Mutations in a minibinder against a Paenibacillus LytTR family protein

The target is a LytTR family transcriptional regulator DNA-binding domain-containing protein from Paenibacillus.

Target sequence: MKIPAFKKNSKNDEVTWVDVETDLLILTIRSGDLVIETEDGTFELPNSLDEWAAVLEPYGFERSDRNCIVKLDRIVHHDEEVKLIYFDEKADSKRLSATVSNKRWGRIKEFLKLRRQRD

Starting binder: NEEERVEMAKKFLQIIREALRNKEVDGKEHYQFLKILKEAYEKEEDPNEEIIELIEEIIEVAKSQ

Co-folded model of the target and the binder:
């Protein structure tokens, strides 16, 4: 499914079409705005995080933190000490990282364990 | 910032509507998304009727494909 996403601070209503199956990695709330991260950049969407959680659940998205939704099968690395997950191979991109709450950490670890067993 | 969020939501929906009318995107995939989105707006304490009507229009466009 492709959706239009807006470049932050664009004055010309510039849109980038984002495929939720291939492009979309992270949704977060930042200063009251819904921000999304893709491999190609950062964009904005309308509506609430709860609305997008409902829409994106069939596409393998899950809430990682109060203010964060992630695509589970795109997680590349995790760091249990700081409760972070990464979507880049070097695990050094702040933009391509997401927080995981303490209550959700066990679920994320179990998903990654099961994925490793199937690969 | 409510007015800005409403304007962004309208622009988002209008862009989807035009893409569906031009057959640039698949209406079957957007039909399910639009239904979920409509329900979310309907559950608001003060529902925005203009946005709900716009979603309903776009649902009909998506169904015709």
């Amino acid at each position: 499914m492709k959706i239009p996403a807006f470049k932050k601070n664009s004055k010309n209503d510039e849109v980038t079409w984002v495929d939720v199956e291939t492009d979309l990695l992270i949704l977060t709330i930042r200063s009251g705005d819904l921000v999304i991260e893709t491999e190609d950049g950062t964009f904005e969407l309308p509506n609430s995080l709860d609305e997008w959680a409902a829409v994106l659940e069939p596409y393998g998205f899950e809430r990682s933190d109060r203010n964060c939704i992630v695509k589970l099968d795109r997680i590349v690395h995790h760091d249990e000490e700081v409760k972070l997950i990464y979507f880049d191979e070097k695990a050094d991109s702040k933009r391509l990282s997401a927080t995981v709450s303490n209550k959700r950490w066990g679920r994320i670890k179990e998903f990654l364990k099961l994925r490793r067993q199937r690969d | 910032n409510e007015e800005e969020r409403v304007e962004m939501a309208k622009k988002f929906l209008q862009i989807i509507r035009e893409a569906l009318r031009n057959k640039e995107v698949d209406g079957k995939e957007h039909y399910q998304f639009l239904k979920i989105l409509k329900e979310a707006y309907e559950k608001e304490e003060d529902p925005n009727e203009e946005i709900i009507e716009l979603i309903e229009e776009i649902i009909e466009v998506a169904k015709s494909q």

All structures here are computed rather than measured, as is every judgment of whether a mutation strengthens, weakens or preserves binding.

Variant 1. The Met8→Phe/His30→Gln variant shows improved predicted binding over the starting design and becomes the baseline. In the binder's first helix, Phe8 lies against the same target residues as methionine did: Phe6, Glu44, Leu45 and Pro46. A rigid ring may fill this largely nonpolar patch better. In the second helix, Gln30 keeps the histidine's hydrogen bond to the backbone of target Lys2 but gives up its contact with Met1. Neither mutation can be credited separately.

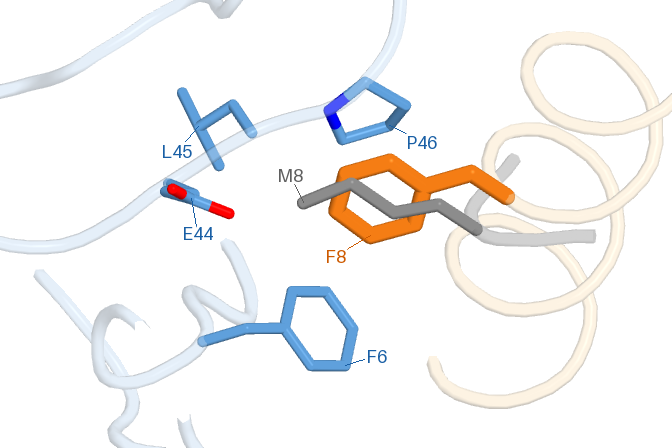
Met8→Phe beside target Phe6, Glu44, Leu45 and Pro46, with the old side chain gray, the new one orange and target residues blue. Throughout, dashed lines are the polar contacts of just the one model drawn; only those that persist from model to model count as bonds in the text.

Variant 2. With Phe12→Tyr/Ala19→Gly in place, predicted binding is far weaker than for the baseline. Tyr12 trades contact with target Ile3 for Leu45 and hydrogen-bonds to the Pro4 backbone, while Gly19 all but loses the alanine's contact with target Trp17. A hydroxyl may be awkward in this nonpolar site, and glycine may loosen the first helix.

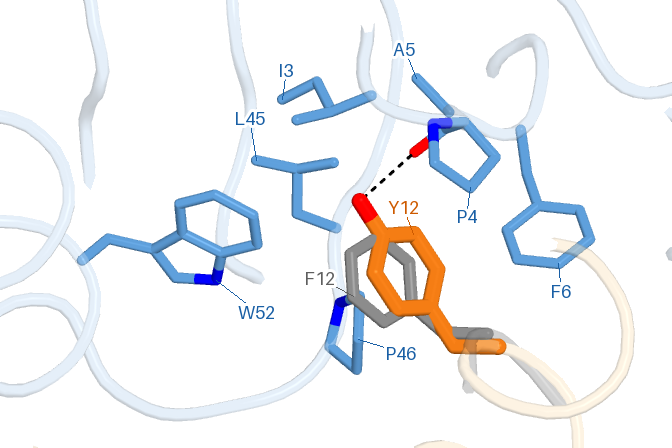
Phe12→Tyr among target Ile3, Pro4, Ala5, Phe6, Leu45, Pro46 and Trp52.

Variant 3. If Arg5→Glu/Gln30→Asn goes ahead, the baseline is expected to remain the better binder, so it is not adopted. Binder position 5 has no persistent contact with the target before or after. Asn30, one carbon shorter than glutamine, only grazes target Lys2. The lost backbone hydrogen bond is a plausible cause, though the charge reversal at position 5 may contribute.

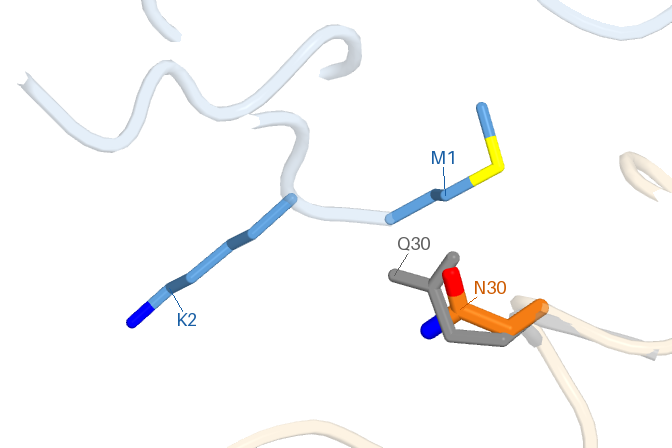
Gln30→Asn near target Met1 and Lys2.

Variant 4. Following Gln32→Asn/Ile36→Ala, predicted binding is enhanced, and this becomes the baseline. Both positions lie in the binder's second helix, where residue 32 makes no lasting target contact in either form. Ala36 keeps the isoleucine's contact with target Val55 but no longer reaches Ala54, and binder Glu29 loses its hydrogen bond to the target's Met1 backbone. These losses do not explain the gain. Perhaps the smaller side chain lets the helix settle more comfortably.

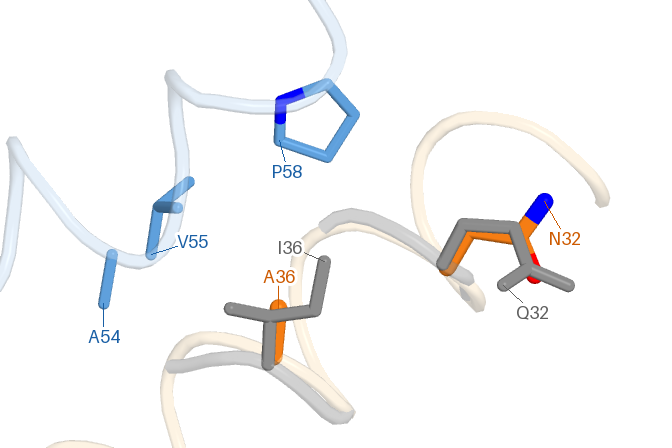
Ile36→Ala and Gln32→Asn with target Ala54, Val55 and Pro58.

Variant 5. The Lys11→Arg variant shows essentially unchanged predicted binding, and the baseline keeps its lysine. Arginine preserves the salt bridge from the first helix to target Asp13 but drops the contact with Phe6. Either positive side chain appears to serve here.

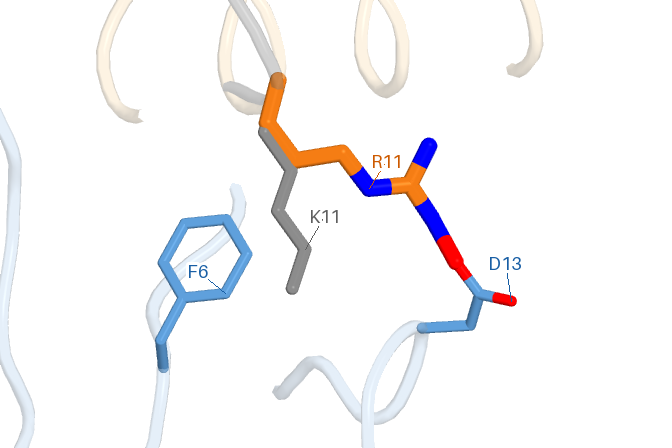
Lys11→Arg beside target Phe6 and Asp13.

Variant 6. With Phe12→Thr/Ile15→Arg in place, modelled binding falls far below the baseline. Thr12 retains target Pro4 and Pro46 but loses Ile3, Phe6 and Trp52. Arg15 hydrogen-bonds to the backbone of target Asp13 and still meets Val15, but leaves Pro4, Phe6 and Trp17. A long, charged side chain may suit this nonpolar surface poorly, and β-branched threonine is a weak helix former.

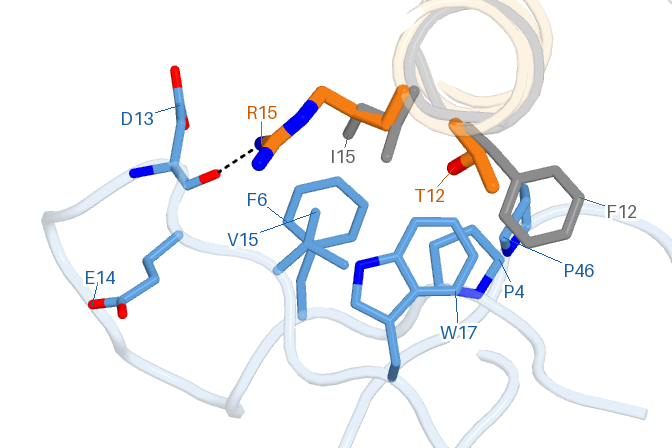
Phe12→Thr and Ile15→Arg with target Pro4, Phe6, Asp13, Glu14, Val15, Trp17 and Pro46.

Variant 7. If Phe33→Trp/Leu37→Ile goes ahead, the baseline is predicted to be much the better binder. In the second helix, Trp33 still touches target Met1, Ile3 and Val55 but loses Trp52, while position 37 stays against Val55. Binder Phe12 also parts from target Ile3. The larger ring may not fit where phenylalanine does, although the branching of Ile37 could share the blame.

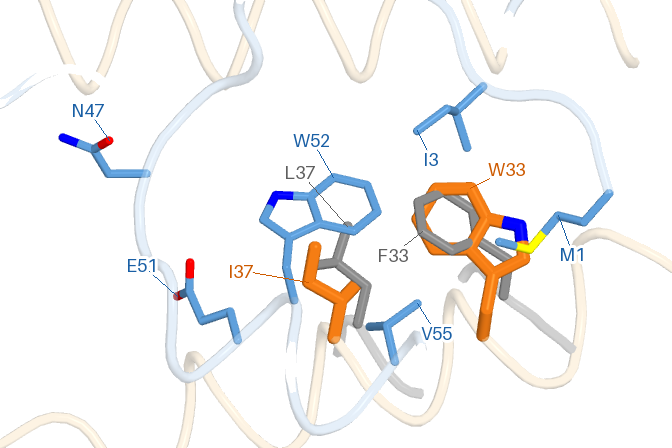
Phe33→Trp and Leu37→Ile with target Met1, Ile3, Asn47, Glu51, Trp52 and Val55.

Variant 8. Following Gln30→Arg/Leu37→Asn, predicted binding is greatly reduced. The variant cannot be placed reliably on the target, so its contacts are unknown. The mutations replace the glutamine that bonds to the backbone of target Lys2 and put a polar amide where leucine met target Val55. Either could unsettle the second helix's hold.

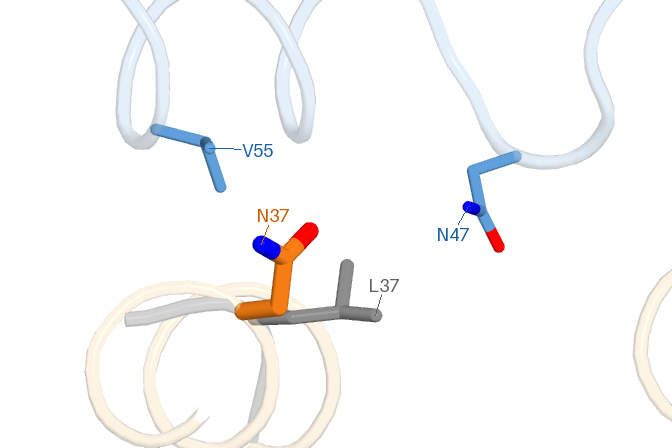
Leu37→Asn near target Asn47 and Val55, with the variant superimposed on the baseline's pose.

Variant 9. The Ile16→Glu/Ala19→Val variant shows much poorer predicted binding. Here too, no dependable bound arrangement emerges. In the baseline, Ile16 rests on target Pro4 and Ala19 on target Trp17. Glutamate would bring a charge to a nonpolar contact, and valine might crowd the tryptophan, but their effects cannot be separated.

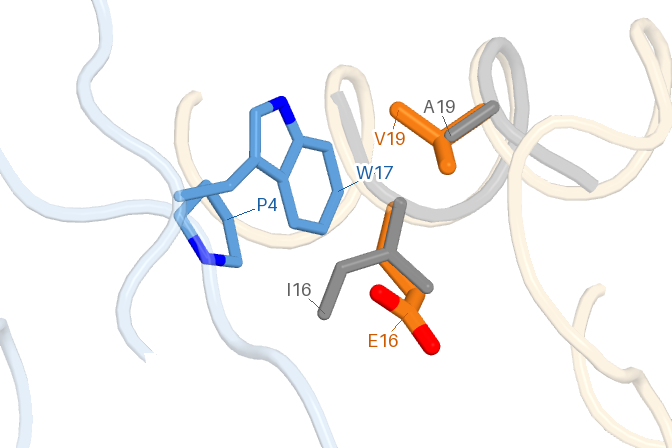
Ile16→Glu and Ala19→Val near target Pro4 and Trp17, with the variant overlaid on the baseline's pose.

Variant 10. With Gln30→Asp in place, predicted binding is weaker than for the baseline. Asp30 touches target Met1 but makes no hydrogen bond to the Lys2 backbone. Elsewhere, binder Phe33 gains target Tyr59, binder Ile15 loses target Val15, and binder Glu29 moves away from target Met1 and Glu21. Together with Asn30, this single mutation suggests that a shorter side chain cannot make the backbone bond.

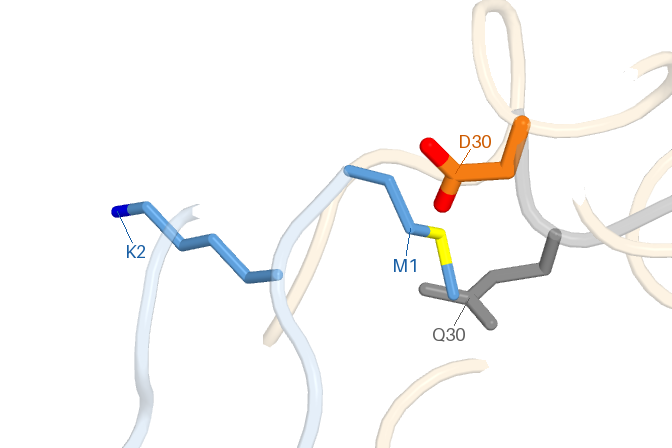
Gln30→Asp beside target Met1 and Lys2.

Variant 11. If Phe33→Tyr goes ahead, the baseline is expected to bind far better than the variant. Tyr33 touches the same target residues, Met1, Ile3, Trp52 and Val55, and the only contact lost is between binder Phe12 and target Ile3. That seems too little to explain so large a drop. The likelier cost is placing a hydroxyl among nonpolar side chains with no hydrogen-bond partner on the target.

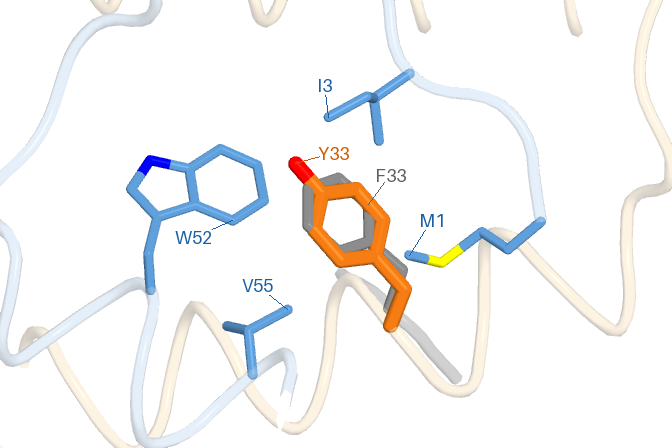
Phe33→Tyr among target Met1, Ile3, Trp52 and Val55.

Variant 12. Following Phe8→Leu/Phe33→Leu, computed binding is reduced, and the baseline stands. Leu8 keeps target Phe6, Glu44 and Pro46 but loses Leu45. Leu33 keeps target Met1, Ile3 and Trp52 but loses Val55. Both remain nonpolar, so the decline probably reflects less complete filling of one or both sites.

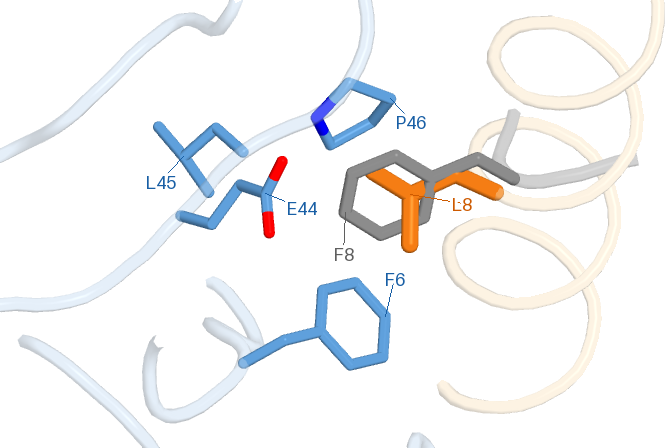
Phe8→Leu beside target Phe6, Glu44, Leu45 and Pro46.

Variant 13. The Ile15→Ala/Glu45→Pro variant shows about the same predicted binding and is not carried forward. Ala15 keeps only target Pro4, losing Phe6, Val15 and Trp17. Binder position 45, in a loop, has no regular target contact either way. Binder Phe12 gains target Leu45, while binder Ala36 and Tyr41 lose target Val55 and Asn47, respectively. The contacts do not explain why binding holds up in the model, but isoleucine's bulk seems dispensable here.

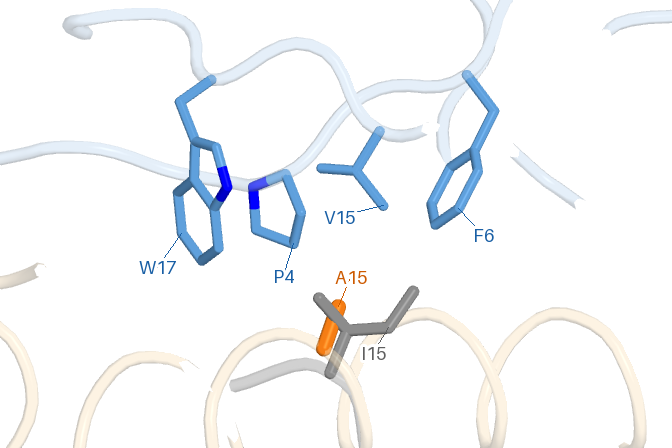
Ile15→Ala with target Pro4, Phe6, Val15 and Trp17.

Variant 14. With Phe33→Tyr/Ala36→Met in place, predicted binding is much weaker than for the baseline. Met36 adds target Ala54 to the existing Val55 contact, but Tyr33 and binder Phe12 both lose target Ile3. Tyr33 alone already causes a large predicted drop, so this says little about methionine except that it does not rescue the tyrosine.

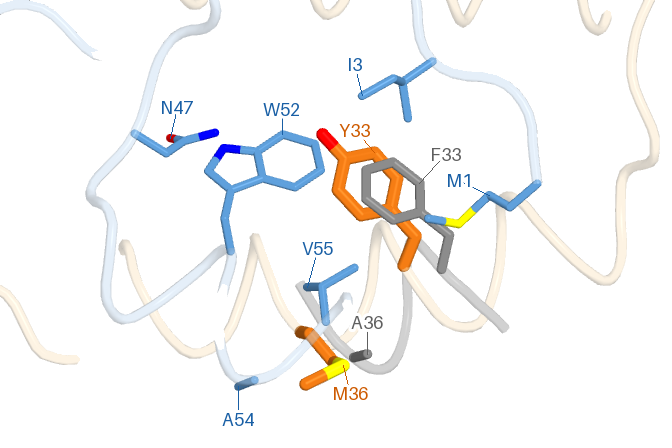
Phe33→Tyr and Ala36→Met with target Met1, Ile3, Asn47, Trp52, Ala54 and Val55.

Variant 15. If Tyr41→His goes ahead, the baseline is predicted to be outperformed, so this variant takes its place. Near the end of the second helix, tyrosine hydrogen-bonded to target Asn47 and lay against both it and Glu51. His41 leaves Asn47 and hydrogen-bonds to Glu51. The binder's loop residue Glu44 gains a hydrogen bond to target Ser48 and contact with Glu51, though it also nears the like-charged Asp50. Binder Glu29 loses target Met1. The smaller ring may suit this acidic edge by donating a hydrogen bond and letting the loop approach.

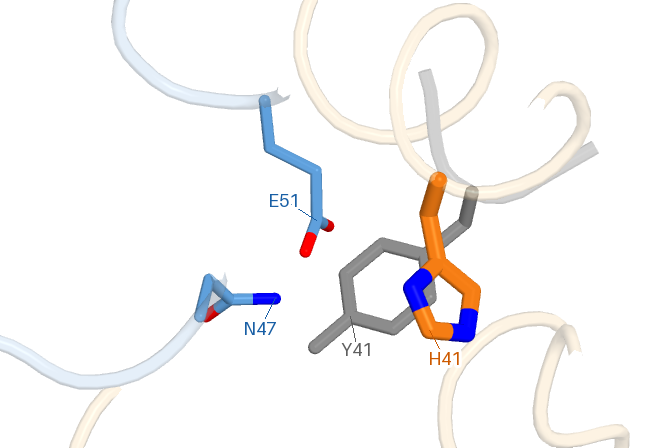
Tyr41→His beside target Asn47 and Glu51.

Variant 16. Following Phe12→Ser/Ile15→Ala, predicted binding is practically unaltered, and the baseline is retained. Ser12 keeps target Phe6 and Pro46 but loses Ile3, Pro4 and Trp52. Ala15 only brushes the target, while binder Ile16 gains target Trp17. That one gain hardly accounts for the tolerance. The large drops in variants 2 and 6 therefore cannot be put down simply to losing Phe12; the particular replacements or their partner mutations probably matter.

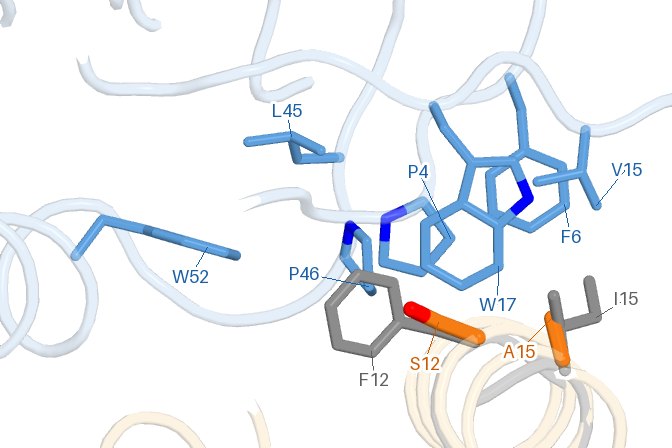
Phe12→Ser and Ile15→Ala with target Pro4, Phe6, Val15, Trp17, Leu45, Pro46 and Trp52.

Variant 17. The Glu29→Asp variant shows predicted binding level with the baseline and is not adopted. In the second helix, Glu29 sits close to the like-charged target Glu21. The shorter aspartate avoids that approach and touches target Met1. With no clear benefit, the repulsion is probably minor.

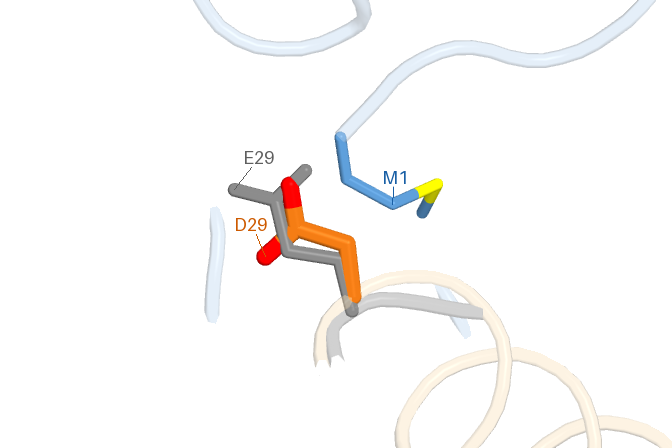
Glu29→Asp beside target Met1.

The best design overall is variant 15, carrying Met8→Phe/His30→Gln/Gln32→Asn/Ile36→Ala/Tyr41→His. It is predicted to bind far better than the starting design, with a confidently modelled interface.

Final binder: NEEERVEFAKKFLQIIREALRNKEVDGKEQYNFLKALKEAHEKEEDPNEEIIELIEEIIEVAKSQ

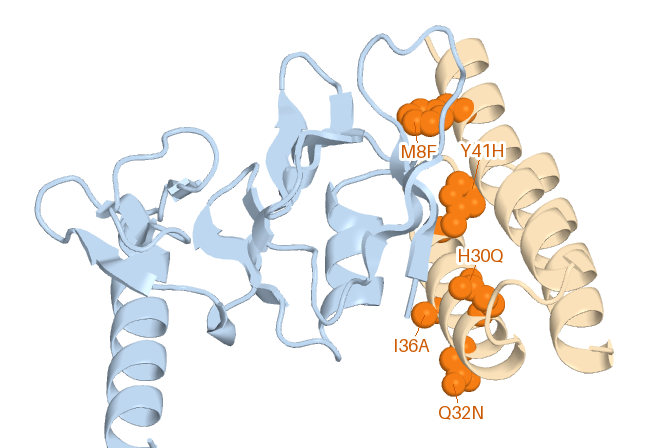
The final complex, with the target pale blue, the binder pale orange and side chains that differ from the start shown as orange spheres.

The predictions favor two helices laying nonpolar side chains across the target, with polar contacts at the edges. The clearest preference is for Phe33 against target Met1, Ile3, Trp52 and Val55. Tyrosine there is costly by itself, and tryptophan and leucine both appear in poorer variants. Phe8 on target Phe6, Leu45 and Pro46, and a small Ala36, are also favored, though each arrives with another mutation. Phe12 and Ile15 cover much of the surface around target Pro4 and Phe6, yet serine and alanine together are tolerated in their place.

At the edges, the models favor Gln30 reaching the backbone of target Lys2 and His41 bonding to target Glu51. They accept lysine or arginine at binder position 11 opposite target Asp13, and either acidic residue at 29. They argue against shortening Gln30 and, on the weaker evidence of paired mutations, against charged or polar residues at binder positions 15, 16 and 37, tyrosine or threonine at 12, and replacing Ala19 beside target Trp17 with glycine or valine.